Shaping a minibinder for an archaeal phasin

The target is the polyhydroxyalkanoate synthesis regulator phasin from Methanosarcinales: MKDVTDITEVMKKVGLFGIGLWALTEEKVQDITDDLIENGEIKKEEGKKFVREVMDEQKKQKEDIEKKISSKVQETLNKADVATKDEVKELKDIISSLEAKIDKLVDSDKEKDL

The starting binder has 70 residues in two helices: SNRTLLEIFMELIAANRNLYRAIDNFLDALSDLGSPGAKERLERAAERVQAASAEVNRVGREVEAKLASQ

Structure prediction before any mutation:
């Protein structure tokens, strides 16, 4: 009853939608890697592996959080046996906004390219 | 000069990991709703997400400044 309302009030009050997004995109990681090579901090032959390892870690972290979002939202909705449809929709909208911000932390442009 | 690009980049990766941890903790706080004090704990978790995001942005700008200065 109060749980869904409490979630939406908290998320609106603290302004999770205003989270700034410096994105660790593949383009930025490639630029950093090129400079690391030029500075002699990594070897040229290691550049592609370095980019892959950084981006794979980011993808894994994003996927782990997305799975947790799905399970926690479902769990919360199962508990909210008397929540109104408007409250459920607002919670889903807020969670979707968090997911979109997480996508921006990693390179989400790959999805657009398809 | 001061810090190398590699050092700043490693700080960025660490800040990014901390942001994911803060989000994970926020999601855990969702499952605790209904308990005494749970709303305050959720509020603090959300504030930690915002602070972690701000840290990622600050270090990210430092990386960009380092790349530009070569």
């Amino acid at each position: 009853m109060k749980d869904v309302t409490d979630i939406t009030e908290v998320m609106k009050k603290v302004g999770l939608f205003g989270i700034g997004l410096w994105a660790l995109t593949e383009e930025k990681v490639q630029d950093i890697t090129d400079d690391l090579i030029e500075n002699g901090e990594i070897k040229k032959e290691e550049g592609k592996k370095f980019v892959r390892e950084v981006m794979d870690e980011q993808k894994k972290q994003k996927e782990d959080i997305e799975k947790k979002i799905s399970s926690k939202v479902q769990e919360t909705l199962n508990k909210a046996d008397v929540a109104t449809k408007d409250e459920v929709k607002e919670l889903k909208d807020i969670i979707s906004s968090l997911e979109a911000k997480i996508d921006k932390l990693v390179d989400s442009d790959k999805e657009k390219d398809l | 000069s001061n810090r190398t690009l590699l050092e700043i980049f490693m700080e960025l990766i660490a800040a990014n990991r901390n942001l994911y941890r803060a989000i994970d903790n926020f999601l855990d706080a969702l499952s605790d709703l209904g308990s005494p004090g749970a709303k305050e704990r959720l509020e603090r978790a959300a504030e930690r997400v915002q602070a972690a995001s701000a840290e990622v942005n600050r270090v990210g700008r430092e990386v960009e400044a380092k790349l530009a200065s070569q």

The site is mostly helical. The binder's first helix lies against a hydrophobic patch formed by target Leu24, Ile32, Phe50 and Val54, then runs past target Ile65 and Lys68. Its second helix passes target Val14 and a loop bearing Trp22. All structures and binding effects here are computed, and none has been tested experimentally. Each step is compared with the reference, the best design so far.

1. What happens on changing glycine 60 to isoleucine and glutamine 70 to arginine? Prediction: The pair scores below the starting design, which remains the reference. Gly60 makes a backbone hydrogen bond to target Trp22, while Gln70 only grazes target Asp35 and Asn39. The variant cannot be placed reliably, so contacts do not explain the loss.

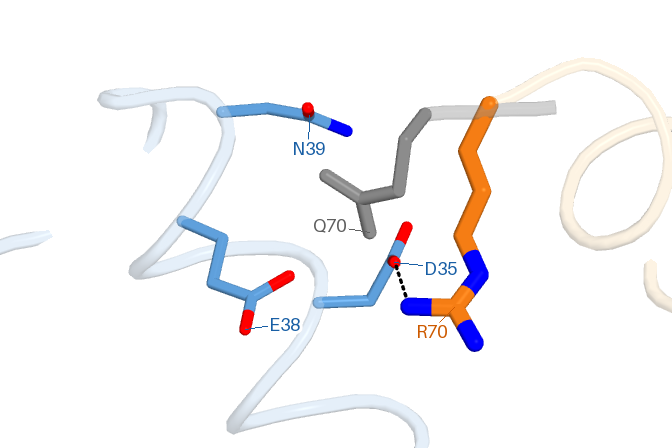
Glutamine 70 to arginine near target Asp35 and Asn39, with the old side chain gray, the new one orange and target residues blue. In every panel, a dashed line is a polar contact in that particular model; the text counts only contacts that most of the models share.

2. What about asparagine 16 to lysine? Prediction: This mutation scores above the reference and is carried forward. Lys16 keeps the hydrogen bond to target Gln58, adds one to the backbone of target Leu105, and packs against target Leu24 and Gln58. Lysine's length probably helps, offering carbons for packing and an amine that reaches farther.

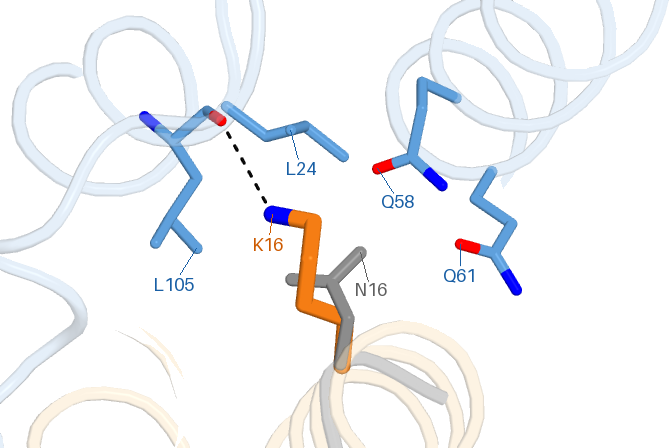
Asparagine 16 to lysine, with target Leu24, Gln58 and Leu105.

3. How do phenylalanine 9 to leucine and glycine 60 to lysine fare? Prediction: They score far below the reference and are dropped. No dependable binding pose emerges. Leucine may underfill the hydrophobic patch that Phe9 occupies, or lysine may sit poorly beside target Trp22; this step cannot separate the two.

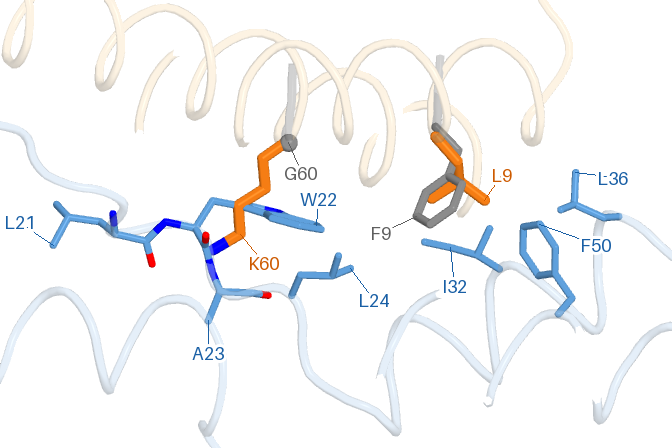
Phenylalanine 9 to leucine and glycine 60 to lysine, laid onto the reference pose near target Trp22, Leu24 and Phe50.

4. What follows from serine 31 to tyrosine and asparagine 57 to leucine? Prediction: The pair is expected to impair binding, so the reference stays. Tyr31 rests against target Glu75 and Lys79 but lacks serine's backbone hydrogen bond to the latter. Leu57 trades hydrogen bonds to the target backbone at Gly18, Leu21 and Trp22 for packing against target Leu21, Leu105 and Asp109. The packing may not repay the lost bonds.

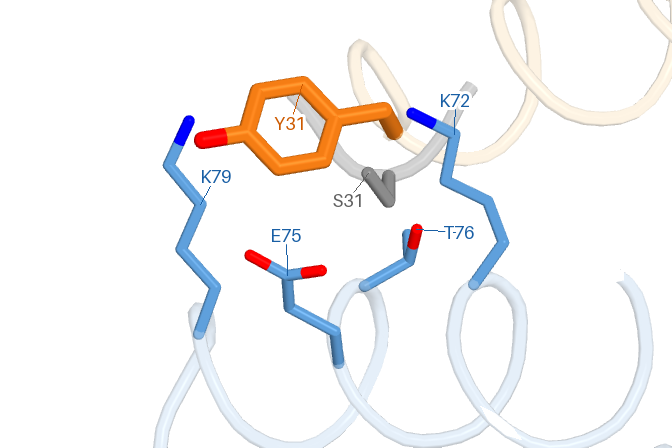
Serine 31 to tyrosine, with target Glu75 and Lys79.

5. What about isoleucine 13 to leucine with aspartate 24 to serine? Prediction: Together they score above the reference, and both are kept. Leu13 settles against target Val54, which isoleucine only brushes, while Ser24 replaces a salt bridge to target Lys68 with a hydrogen bond. A closer hydrophobic fit is plausible, but neither mutation is tested alone.

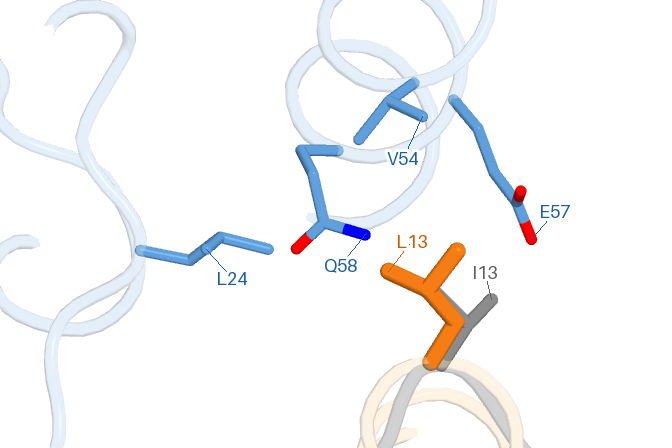
Isoleucine 13 to leucine, with target Leu24 and Val54.

6. What does glutamine 50 to glutamate do? Prediction: It scores level with the reference and is not kept. Gln50 packs against target Val14, whereas the charged glutamate hardly reaches it, suggesting that this contact contributes little.

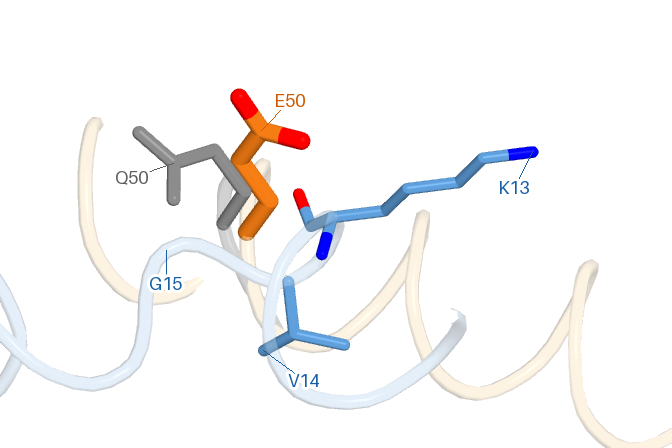
Glutamine 50 to glutamate, with target Lys13 and Val14.

7. How do isoleucine 23 to threonine and leucine 27 to tryptophan compare? Prediction: They score below the reference, which stands. The smaller, more polar Thr23 keeps target Ile65 but loses Ile102. Trp27 gains target Met11 and Val73 while leaving Ile65, and the binder's second helix loses contacts with target Val10 and Val14. Either poorer packing at 23 or bulk at 27 could be responsible.

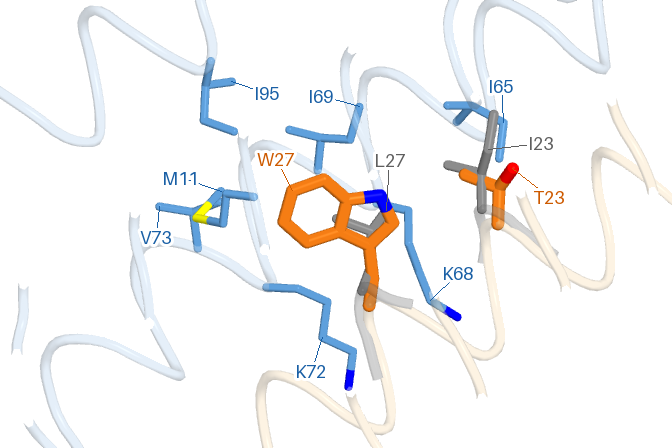
Isoleucine 23 to threonine and leucine 27 to tryptophan, with target Met11, Ile65 and Val73.

8. What comes of lysine 39 to histidine? Prediction: Modeled binding is about the same, and lysine stays. Histidine gives up the salt bridge to target Asp6, while binder Ile23 gains contact with target Ile19. That charge pair appears dispensable.

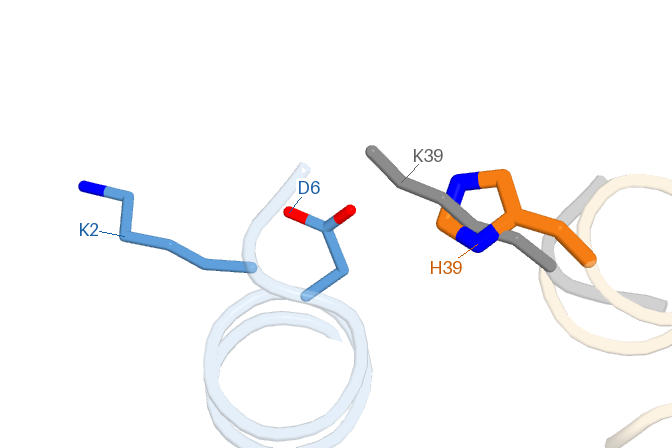
Lysine 39 to histidine, with target Lys2 and Asp6.

9. What about glycine 60 to threonine? Prediction: It roughly ties with the reference, so glycine remains. Packing against target Trp22 replaces the backbone hydrogen bond. The position evidently accepts a modest side chain, so the earlier losses do not imply a strict need for glycine.

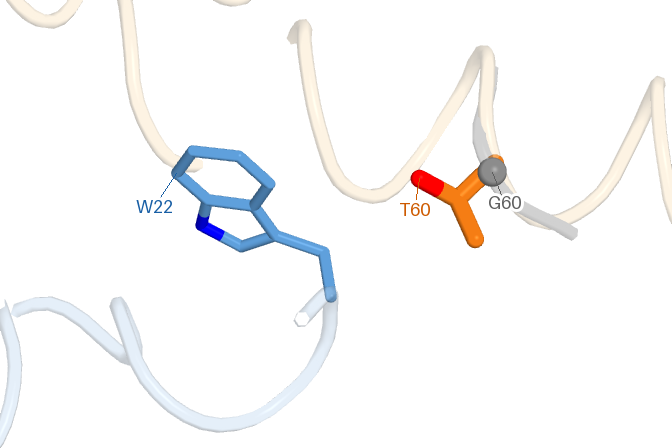
Glycine 60 to threonine, with target Trp22.

10. What happens with alanine 46 to valine and leucine 67 to arginine? Prediction: The pair is predicted to improve binding and becomes the reference. Position 46 shifts from target Val14 to Leu98 and Lys101. Where leucine merely lies against target Asp35, Arg67 forms a salt bridge and also touches target Ile32. Added hydrophobic surface and matched charge could each contribute.

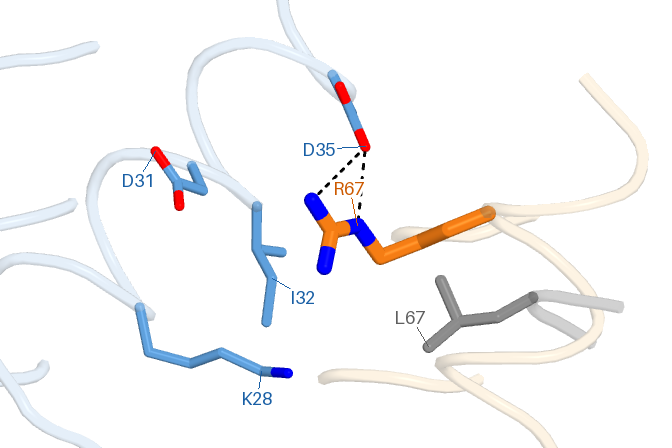
Leucine 67 to arginine, with target Ile32 and Asp35.

11. How does glutamate 64 to valine fare? Prediction: It scores about even and is set aside. Valine keeps the contact with target Trp22 and adds target Leu114, so extra nonpolar contact here brings no evident benefit.

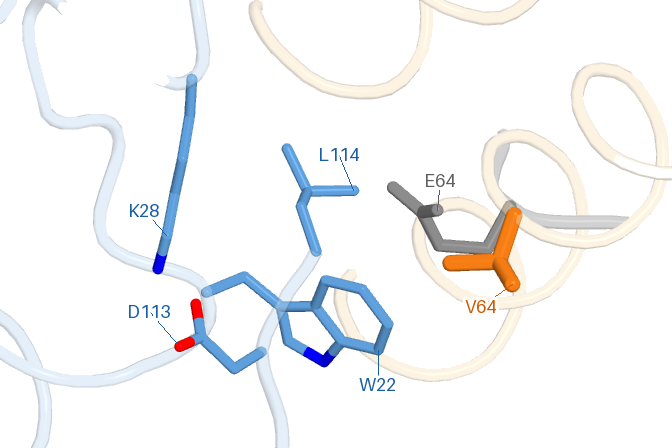
Glutamate 64 to valine, with target Trp22 and Leu114.

12. What about leucine 12 to phenylalanine with leucine 42 to tryptophan? Prediction: Computed binding hardly moves, and both leucines stay. Phe12 reaches target Leu24 and Leu114, where Leu12 has no consistent partner. Leu42 skims target Ile94, and Trp42 finds no lasting contact, so its larger ring seems to go unused.

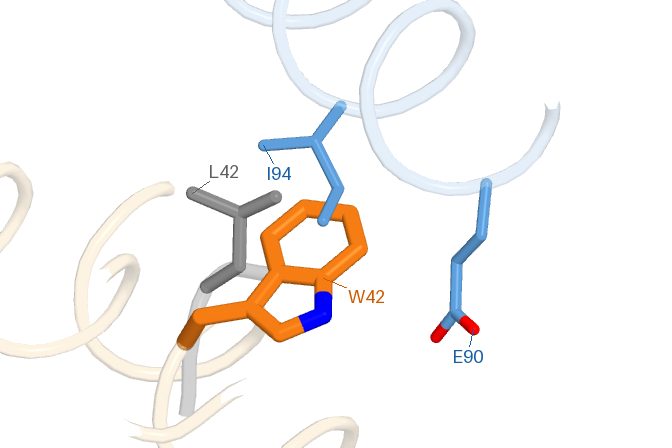
Leucine 42 to tryptophan, with target Glu90 and Ile94.

13. What follows from tyrosine 20 to asparagine and arginine 67 to leucine? Prediction: The variant scores on a par with the reference and is not adopted. Asn20 exchanges ring packing against target Ile19, Gln61 and Ile65 for a hydrogen bond to Gln61. Leu67 loses the salt bridge to target Asp35. Neither the ring nor the bridge looks essential, though new contacts elsewhere may compensate.

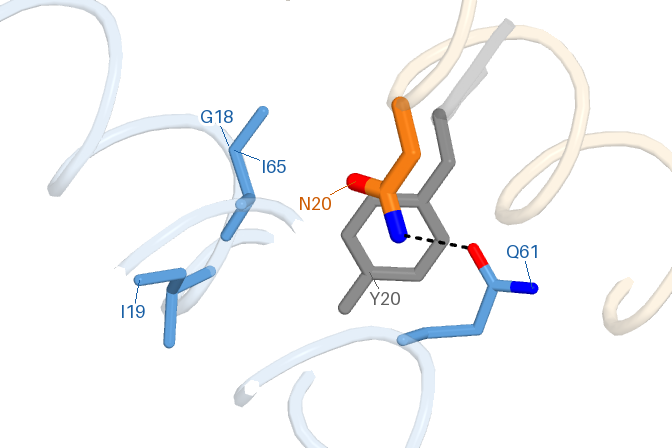
Tyrosine 20 to asparagine, with target Ile19, Gln61 and Ile65.

14. What does phenylalanine 9 to aspartate do? Prediction: It is predicted to impair binding severely and is discarded. Phe9 nestles among target Leu24, Ile32, Phe50 and Val54. The variant has no trustworthy pose, but the likely problem is that a short, charged side chain cannot fill this oily patch and is costly to bury.

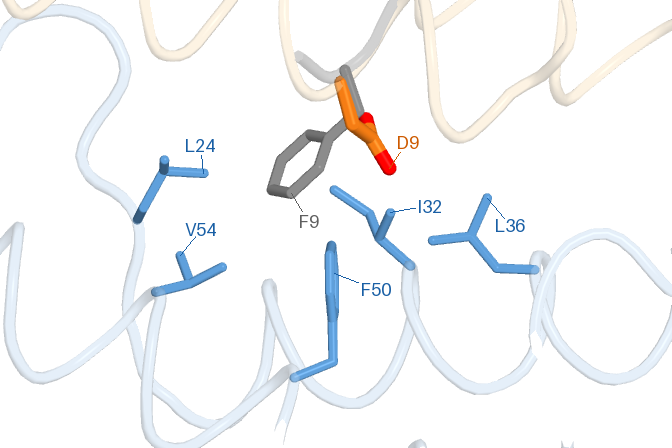
Phenylalanine 9 to aspartate, laid onto the reference pose near target Leu24, Ile32, Phe50 and Val54.

15. What comes of arginine 61 to lysine? Prediction: The two score alike, and arginine stays. The positive charge is preserved as the contact moves from target Lys112 to Trp22, with no apparent preference for either partner.

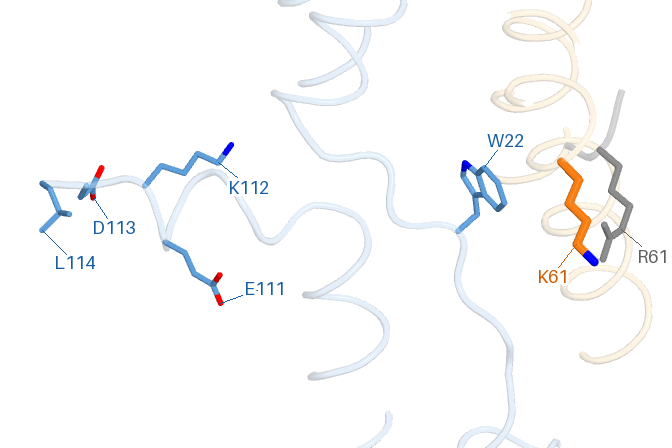
Arginine 61 to lysine, with target Trp22 and Lys112.

16. How does leucine 27 to tyrosine compare? Prediction: It scores level with the reference, which is retained. Tyrosine keeps target Met11, Lys68 and Ile69, adds Lys72, and hydrogen bonds to the target backbone at Met11 and Gly15. An aromatic ring can therefore fit, although the new bonds may only offset the cost of taking its hydroxyl out of water.

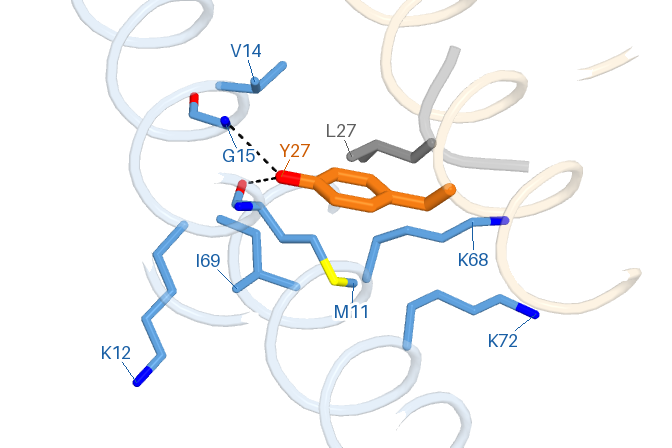
Leucine 27 to tyrosine, with target Met11, Gly15, Lys68 and Ile69.

17. What about leucine 13 to isoleucine with valine 46 to methionine? Prediction: Expected binding is essentially unchanged, and neither is kept. Ile13 now meets target Val54 as leucine does, which cautions against crediting leucine alone for step 5. Met46 holds target Leu98 and Lys101 and adds Ile102. Both positions seem open to more than one hydrophobic shape.

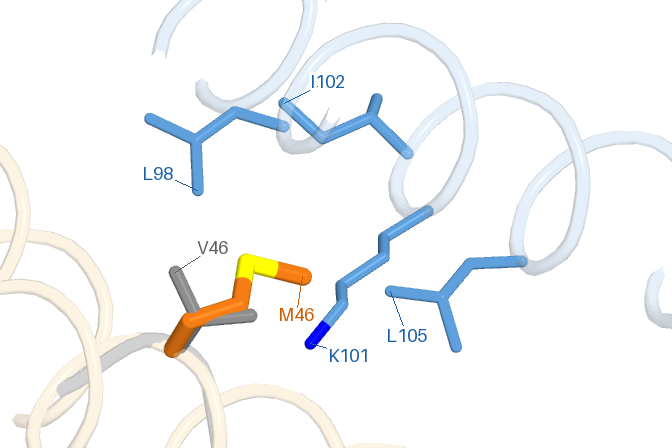
Valine 46 to methionine, with target Leu98, Lys101 and Ile102.

18. What happens with asparagine 57 to isoleucine? Prediction: It scores about the same, so asparagine remains. In this reference Asn57 only grazes target Asp109, while isoleucine packs against target Leu21 and Leu105. Unlike in step 4, there are no hydrogen bonds to lose here, which may explain the tolerance.

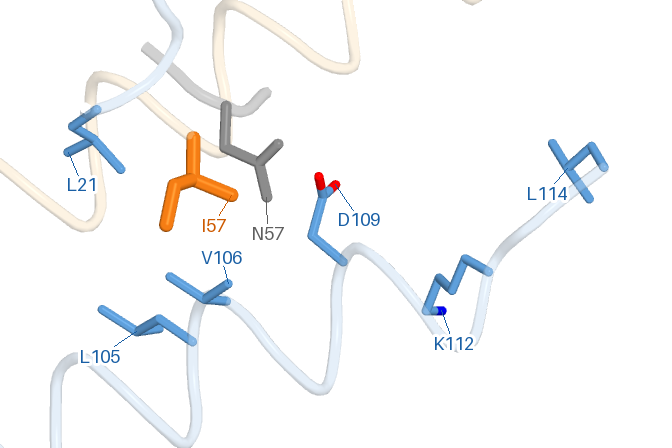
Asparagine 57 to isoleucine, with target Leu21, Leu105 and Asp109.

The best design is the one from step 10, which scores far above the start and has a confidently modeled interface. It carries Leu13, Lys16, Ser24, Val46 and Arg67: SNRTLLEIFMELLAAKRNLYRAISNFLDALSDLGSPGAKERLERAVERVQAASAEVNRVGREVEAKRASQ

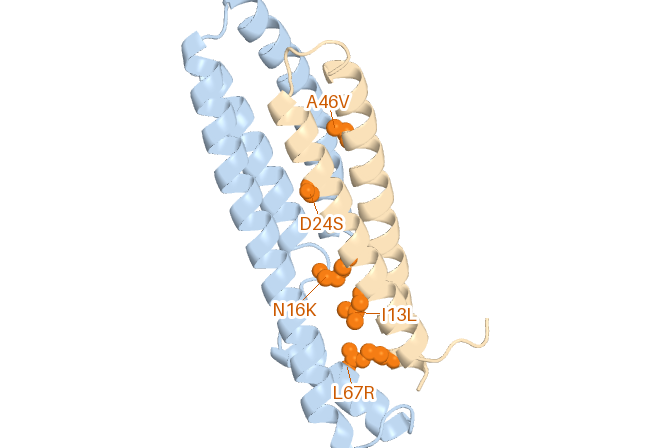
The final complex, with the target pale blue, the binder pale orange and side chains that differ from the start as orange spheres.

The predictions favor a hydrophobic stripe along the binder's first helix. Phe9, flanked by Leu5, Leu6 and an aliphatic residue at 13, covers the patch around target Phe50, while binder Ile23, Phe26, Leu27 and Leu30 meet the surface around target Met11, Val14 and Ile65. Lysine is favored at 16, the only mutation to improve predicted binding on its own; in the final model it bonds to the target backbone at Leu21 and Trp22. Binder Arg17 pairs with target Glu57, and binder Ser24 and Asp28 offer polar partners to target Lys68.

On the second helix, the predictions favor valine at 46 together with arginine at 67, though methionine and leucine, respectively, are tolerated in paired changes. Above all, they argue against an acidic residue at 9. They also disfavor, with less certain blame, shrinking position 9 or 23, isoleucine or lysine at 60, tryptophan at 27 and tyrosine at 31. Extra contacts alone often leave predicted binding unchanged.